# Side-chain swaps in a minibinder for a phage terminase small subunit

The target is the small subunit of a phage terminase from Tissierellales, or possibly one domain of it. The site is largely helical, with adjoining strand and loop residues and the C-terminal tail.

Target sequence: MDEIDMQGQLQAAREKRYKSRKRKRNVIKKGLLSQLDELGISGKHFEDLVEDYMSLWDTKNELIFDIEDKGVSVFYQNGANQWGYKKNDSVAELNRVNAQMLKIIASLHLQPEAKEDDGDFTL

Starting 81-residue minibinder: RRRRRITRATLLAAVDETSPDLSEADKALYRDIIAGGPAADDEEEFNSTNHLEVLVALFPESIMAPVIGEEAAARLYRRFR

Modelled complex:
Amino acid sequence: MDEIDMQGQLQAAREKRYKSRKRKRNVIKKGLLSQLDELGISGKHFEDLVEDYMSLWDTKNELIFDIEDKGVSVFYQNGANQWGYKKNDSVAELNRVNAQMLKIIASLHLQPEAKEDDGDFTL
Amino acid sequence: RRRRRITRATLLAAVDETSPDLSEADKALYRDIIAGGPAADDEEEFNSTNHLEVLVALFPESIMAPVIGEEAAARLYRRFR
């Protein structure tokens, strides 16, 4: 009973997270393609770069979720008295993914924006 | 309150500043994370939305507040948390 309830709650949370990300994903992709159209830019190479960016965006979100769930330092245990903490592997991957996303946007001279929701944050 | 630029250098300085919540092991961890970041040099500013979202995921507000100020840090973490 309790484990079934917990599994149901976890599944519901995953589904809500996925649906929210799916909607945001579609807005971001449409925004990037609209910017290319406004600039008169077309061609398979540019479409492939947008697809690459969206794939990296998907990965970025999964890595952020993993870090939010586990933290930047994770427990590991090889036996009852062989345990410790290590850097979450997702940290290095998130940095690499973010760097590649920035390179794609720079090469396209675009803004990583949702058309209806200006996500730019000014400090 | 004057905001500092978010750079590798200012993040490292913030880690080095006294924080009652950070052990030396935690400081070493955050220095390692900063070293692995995408910046081309120590003074490249992290000001794009993608960078800020990553920073919020990687660093606690207590590290960011000394860099940009408590008020700006609260806004940042509310936006991306």

All structures and binding effects here come from computation, with nothing measured. Each trial makes swaps in the reference, the best design so far.

## Trial 1: D32E, I68T, R75L

Q: Are D32E, I68T and R75L together predicted to strengthen or weaken binding?

A: They are predicted to weaken it greatly. In the reference, binder Asp32 forms a salt bridge with target Lys87, Ile68 rests on target Leu123, and Arg75 grazes the tail. The variant cannot be placed reliably, so the longer acid, polar threonine and lost positive charge all remain suspects.

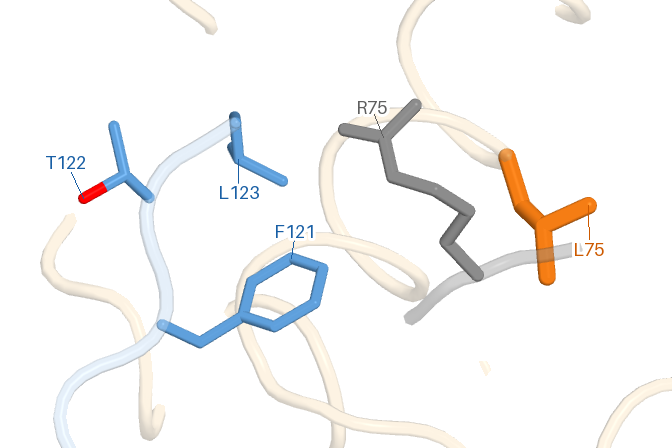
R75L on the reference pose near target Phe121, Thr122 and Leu123, with the old side chain gray, the new orange and target residues blue. Dashes in these pictures mark polar contacts in a single prediction; the text follows the consensus of the predictions, so the two can differ.

## Trial 2: L58N

Q: Should the L58N variant bind better or worse than the reference?

A: Far worse, by prediction. Leu58, in binder helix 4, lies against target Val91 and Leu94, and asparagine leaves no dependable binding arrangement. This swap stands alone, suggesting that a polar amide is a poor match for that nonpolar patch.

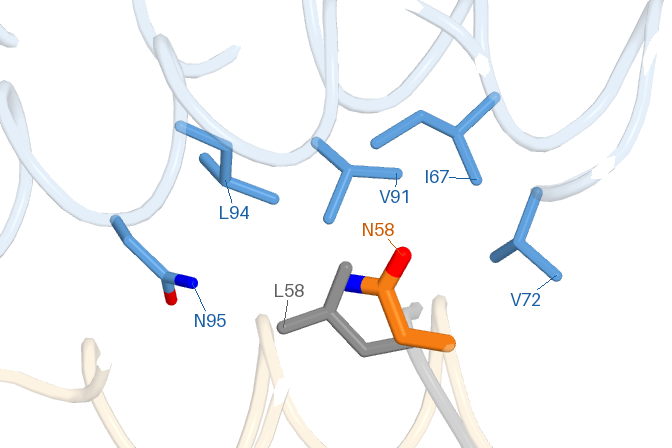
L58N on the reference pose near target Val91 and Leu94.

## Trial 3: A57M, I68Y

Q: Would A57M with I68Y leave the binder binding any differently?

A: Yes, it is expected to bind more weakly. Binder Met57 keeps alanine's contact with target Ile64 and reaches target Glu68, while Tyr68 trades target Leu123 for Phe121. Binder Asn50 gains target Leu102 but loses its hydrogen bond to Lys60. The added bulk may shift the fit, though neither swap is isolated.

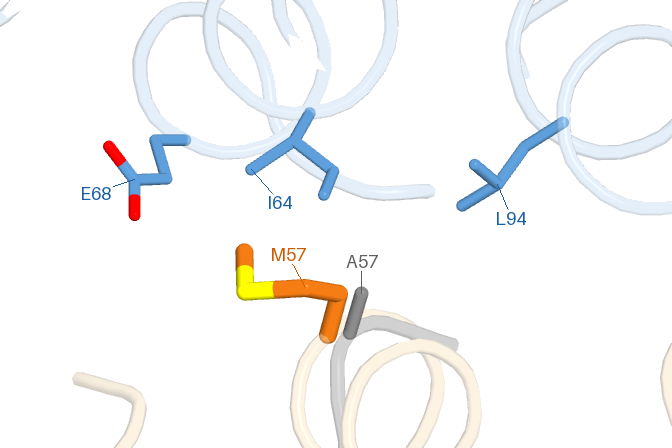
A57M near target Ile64, Glu68 and Leu94.

## Trial 4: I33A, S48Y, L58A

Q: Does I33A with S48Y and L58A make a stronger binder, a weaker one, or no change?

A: A much weaker predicted binder, with no reliable placement. Binder Ile33 and Leu58 cover target Val72, Val91 and Leu94 between them, so two alanines plausibly leave that surface underfilled. Tyrosine could also contribute, adding bulk where loop residue Ser48 only brushes target Leu102.

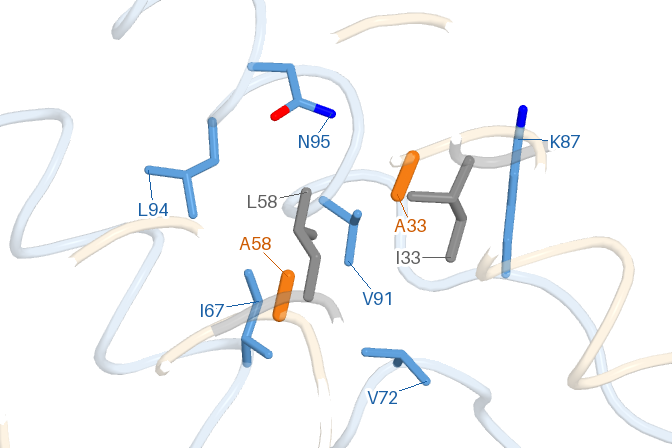
I33A and L58A near target Val72, Val91 and Leu94.

## Trial 5: D32T, V54I

Q: Is D32T with V54I worth making?

A: Probably not; predicted binding falls sharply, and the binder's position becomes uncertain. Threonine cannot keep Asp32's salt bridge to target Lys87, and isoleucine may crowd the spot where Val54 meets target Leu94 and Asn98. Either could be responsible.

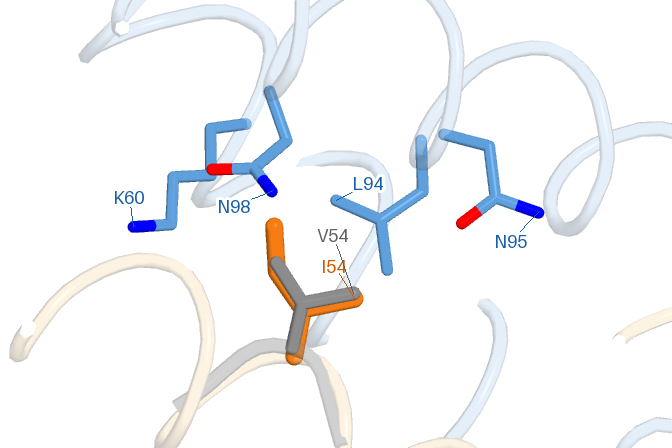
V54I on the reference pose near target Leu94 and Asn98.

## Trial 6: L29E, P38G

Q: What would you expect L29E and P38G to do to binding?

A: Probably weaken it greatly, with no trustworthy complex predicted. Binder Leu29 leans on target Lys87, and loop residue Pro38 on target Ala99. Glutamate could in principle pair with lysine, but losing a nonpolar contact or loosening the loop with glycine may matter more.

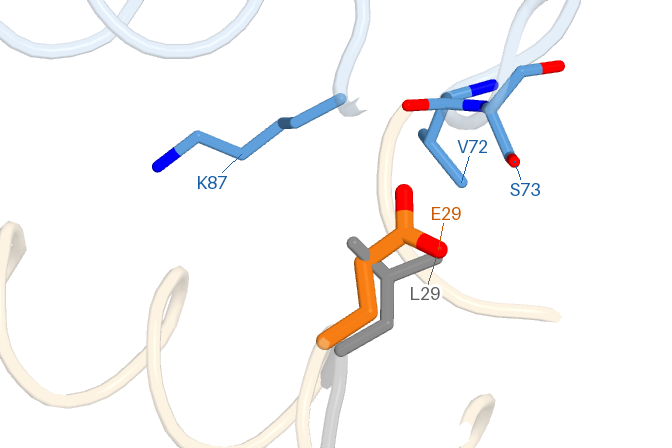
L29E on the reference pose near target Val72, Ser73 and Lys87.

## Trial 7: E53R, I68V

Q: Are E53R and I68V predicted to strengthen or weaken binding?

A: They are predicted to strengthen it, and both carry forward. Binder Arg53 exchanges glutamate's salt bridge with target Lys60 for a hydrogen bond to Asn61, still touching Ile64. The smaller Val68 stays on target Leu123.

Elsewhere, binder Leu29 gains target Val72, and Thr49 hydrogen-bonds to the backbone of target Phe121. Binder Asn50 loses its hydrogen bonds to target Tyr53 and Lys60, and Val54 leaves target Asn98. These mixed changes credit neither swap individually.

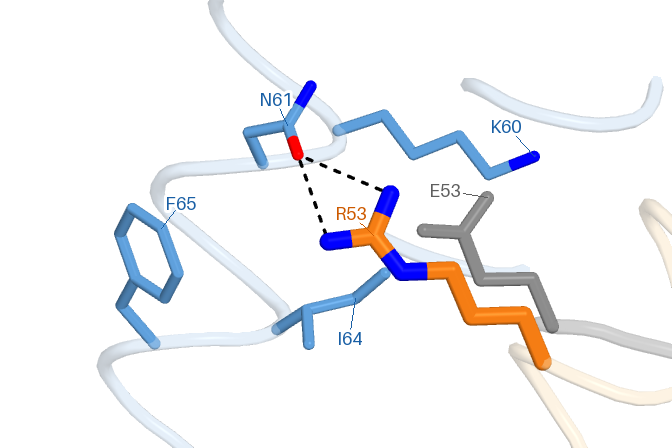
E53R near target Lys60, Asn61 and Ile64.

## Trial 8: L52M, L58Y

Q: Should the L52M, L58Y variant bind better or worse than the reference?

A: Far worse, according to the prediction, which finds no convincing arrangement. Binder Leu52 sits against target Phe121 and Leu123, and Leu58 against Val91. Methionine stays nonpolar but is more flexible, while tyrosine's ring and hydroxyl may be harder to accommodate.

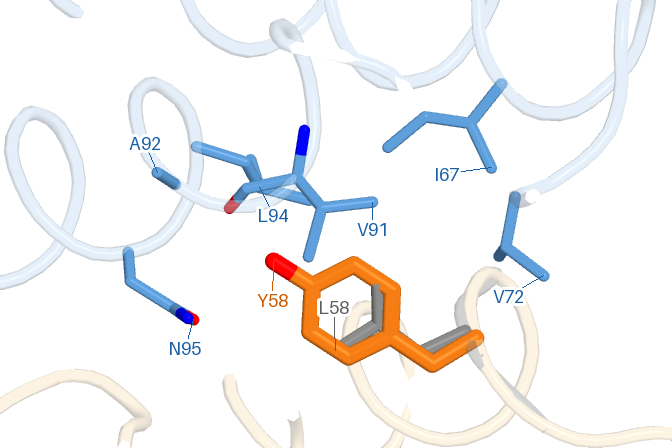
L58Y on the reference pose near target Val72, Val91 and Leu94.

## Trial 9: L29W, R79F

Q: Would L29W with R79F change how the binder binds?

A: Yes, it is expected to bind far more weakly, with no clear placement. Tryptophan may be too large where binder Leu29 meets target Val72, Ser73 and Lys87. In helix 6, Arg79 touches target Asp118 and Phe121 and hydrogen-bonds to the Asp118 backbone, which a phenylalanine side chain cannot do.

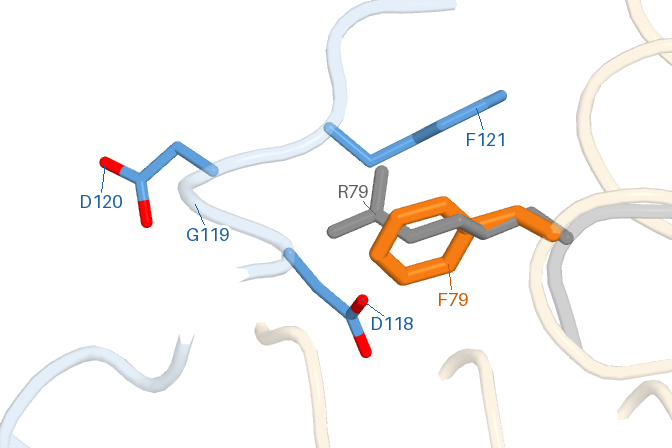
R79F on the reference pose near target Asp118 and Phe121.

## Trial 10: R4V, Y30L, L58Y

Q: Does R4V with Y30L and L58Y make a stronger binder, a weaker one, or no change?

A: A much weaker predicted binder, lacking a credible fit. Binder Arg4 only skims target Leu123, whereas Tyr30 rests on Val72 and Leu58 on Val91. Tyr58 recurs with different companions, which casts suspicion on it without isolating it.

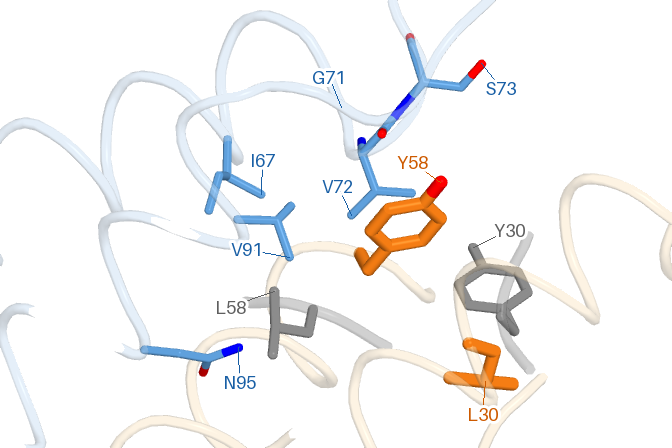
L58Y and Y30L on the reference pose near target Val72 and Val91.

## Trial 11: I6P, G36P, L52M

Q: Is I6P with G36P and L52M worth making?

A: Probably not; predicted binding drops steeply and no reliable complex emerges. Binder Ile6 and Leu52 both touch target Leu123, with Leu52 also on Phe121, so the hold on the tail may suffer. Gly36 hardly reaches target Asn95, but proline there could distort binder helix 2.

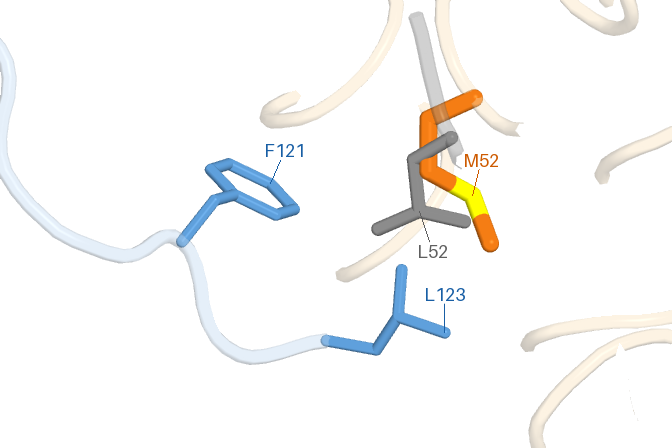
L52M on the reference pose near target Phe121 and Leu123.

## Trial 12: R4W, L58F

Q: What would you expect R4W and L58F to do to binding?

A: Probably weaken it greatly, leaving the predicted position uncertain. Tryptophan replaces binder Arg4, at the edge of target Leu123. Phenylalanine keeps position 58 nonpolar beside target Val91, so shape may matter there as well as polarity, although R4W clouds that inference.

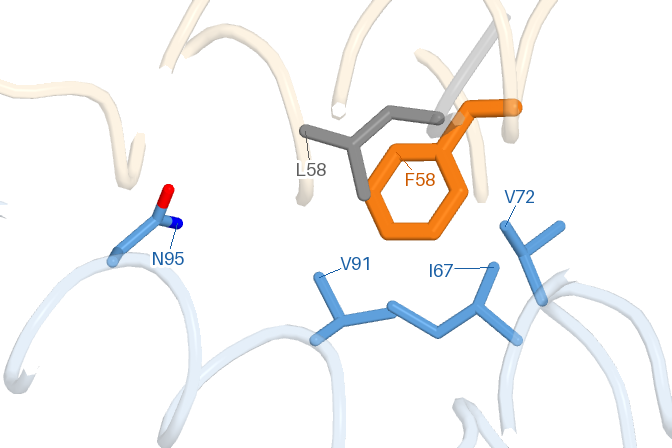
L58F on the reference pose near target Val72 and Val91.

## Trial 13: T49P

Q: Is T49P predicted to strengthen or weaken binding?

A: It is predicted to strengthen it, and carries forward. Binder Pro49 gives up threonine's hydrogen bond to the target Phe121 backbone and lies against Asp118. Binder Arg53 also comes near the like-charged target Lys24. These contacts do not explain the gain; proline may instead steady the start of helix 4.

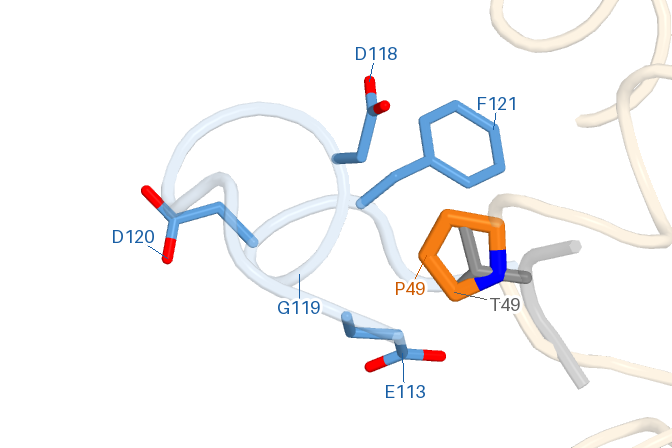
T49P near target Asp118 and Phe121.

## Trial 14: N50D, R53Y

Q: Should the N50D, R53Y variant bind better or worse than the reference?

A: Worse, by prediction. Binder Asp50, like asparagine, only grazes target Lys60 and Glu113. Tyr53 keeps target Ile64 and ends the like-charge approach to Lys24, but loses the Asn61 hydrogen bond. Binder Val68 also leaves target Leu123. The pair seems to surrender contacts without replacing them.

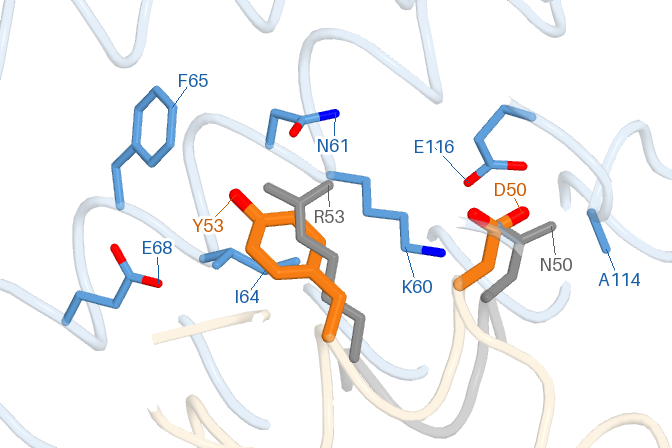
R53Y and N50D near target Lys60, Asn61 and Ile64.

## Trial 15: N50L, R53E, R79H

Q: Would N50L, R53E and R79H change how the binder binds?

A: Yes, it is expected to bind more strongly, and all three carry forward. Where asparagine made only glancing contact, binder Leu50 nestles against target Met101, Leu102 and Pro112, and gains a backbone hydrogen bond with Lys60. Glu53 drops the Asn61 hydrogen bond and the approach to Lys24, restoring the Lys60 salt bridge. His79 rests on target Asp118 and Phe121, without arginine's Asp118 salt bridge or Asp117 backbone hydrogen bond.

Binder Val54, Ala57 and Leu58 regain target Asn98, Ile64 and Leu94 respectively, while Val68 loses Leu123. Better seating of helix 4 is a plausible explanation, but the credit is shared.

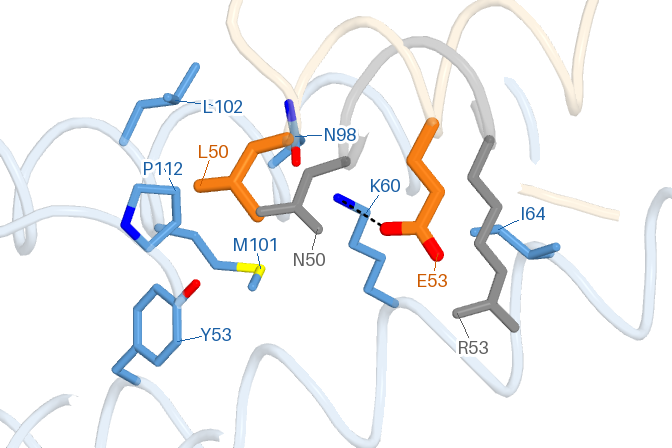
N50L and R53E near target Lys60, Met101, Leu102 and Pro112.

## Trial 16: A9S, A57V

Q: Does A9S with A57V make a stronger binder, a weaker one, or no change?

A: Essentially no predicted change, so the reference stays. Binder position 9 has no consistent target contact in either form. Val57 adds target Ile67 to Ile64, perhaps offset by binder Leu29 leaving target Val72 and Glu53 losing its packing against Lys60.

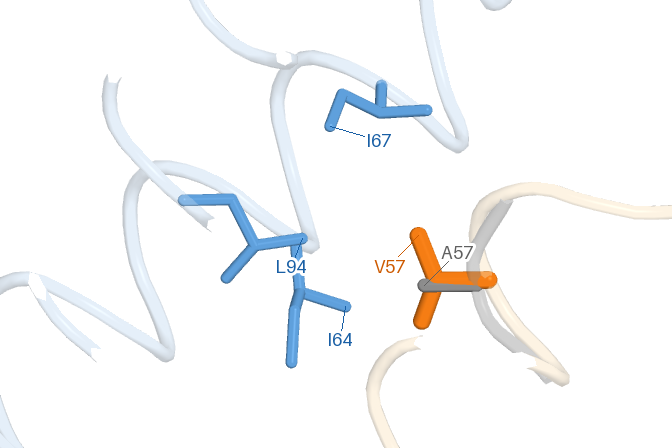
A57V near target Ile64, Ile67 and Leu94.

## Trial 17: A13E, S48N

Q: Is A13E with S48N worth making?

A: Not for binding; little change is expected, and the reference stays. Binder position 13 remains without a lasting target contact, while Asn48 meets target Leu102 more fully than serine. Binder Val68 and Arg75 gain target Leu123 and Phe121, but Leu29 loses Val72 and Ser73, so the effects may cancel.

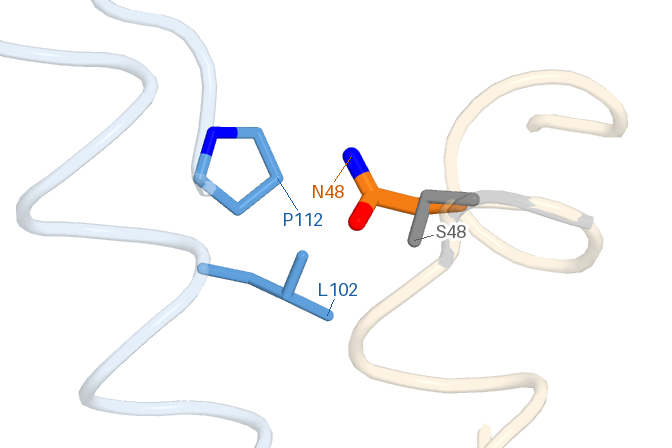
S48N near target Leu102 and Pro112.

## The resulting design

The best design comes from trial 15 and differs from the start by T49P, N50L, I68V and R79H. Its predicted binding is far better than the start's, with a confidently modelled interface.

Final sequence: RRRRRITRATLLAAVDETSPDLSEADKALYRDIIAGGPAADDEEEFNSPLHLEVLVALFPESIMAPVVGEEAAARLYRHFR

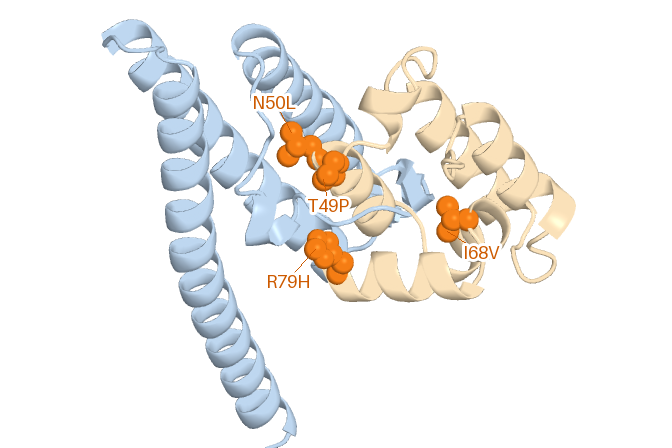
The final complex, with the target pale blue, the binder pale orange and side chains that differ from the start as orange spheres.

## What this target wants

The predictions favor a largely nonpolar face on binder helix 4: Leu50 against target Met101 and Leu102, Val54 against Leu94, alanine or valine at 57 against Ile64, and Leu58 against Val91 and Leu94. Proline is favored at 49. The best design pairs Glu53 with target Lys60, though arginine also appears in an improved variant.

In binder helix 2, the predictions favor keeping Leu29, Tyr30 and Ile33 around target Val72, and Asp32 paired with Lys87. Binder Ile6, Leu52, Leu76 and His79 hold the tail around target Phe121 and Leu123.

The clearest thing to avoid is asparagine at binder position 58. Alanine or aromatics there, bulk or charge at 29, and replacements at 32 or 52 also accompany large predicted losses, though only in combination with other swaps.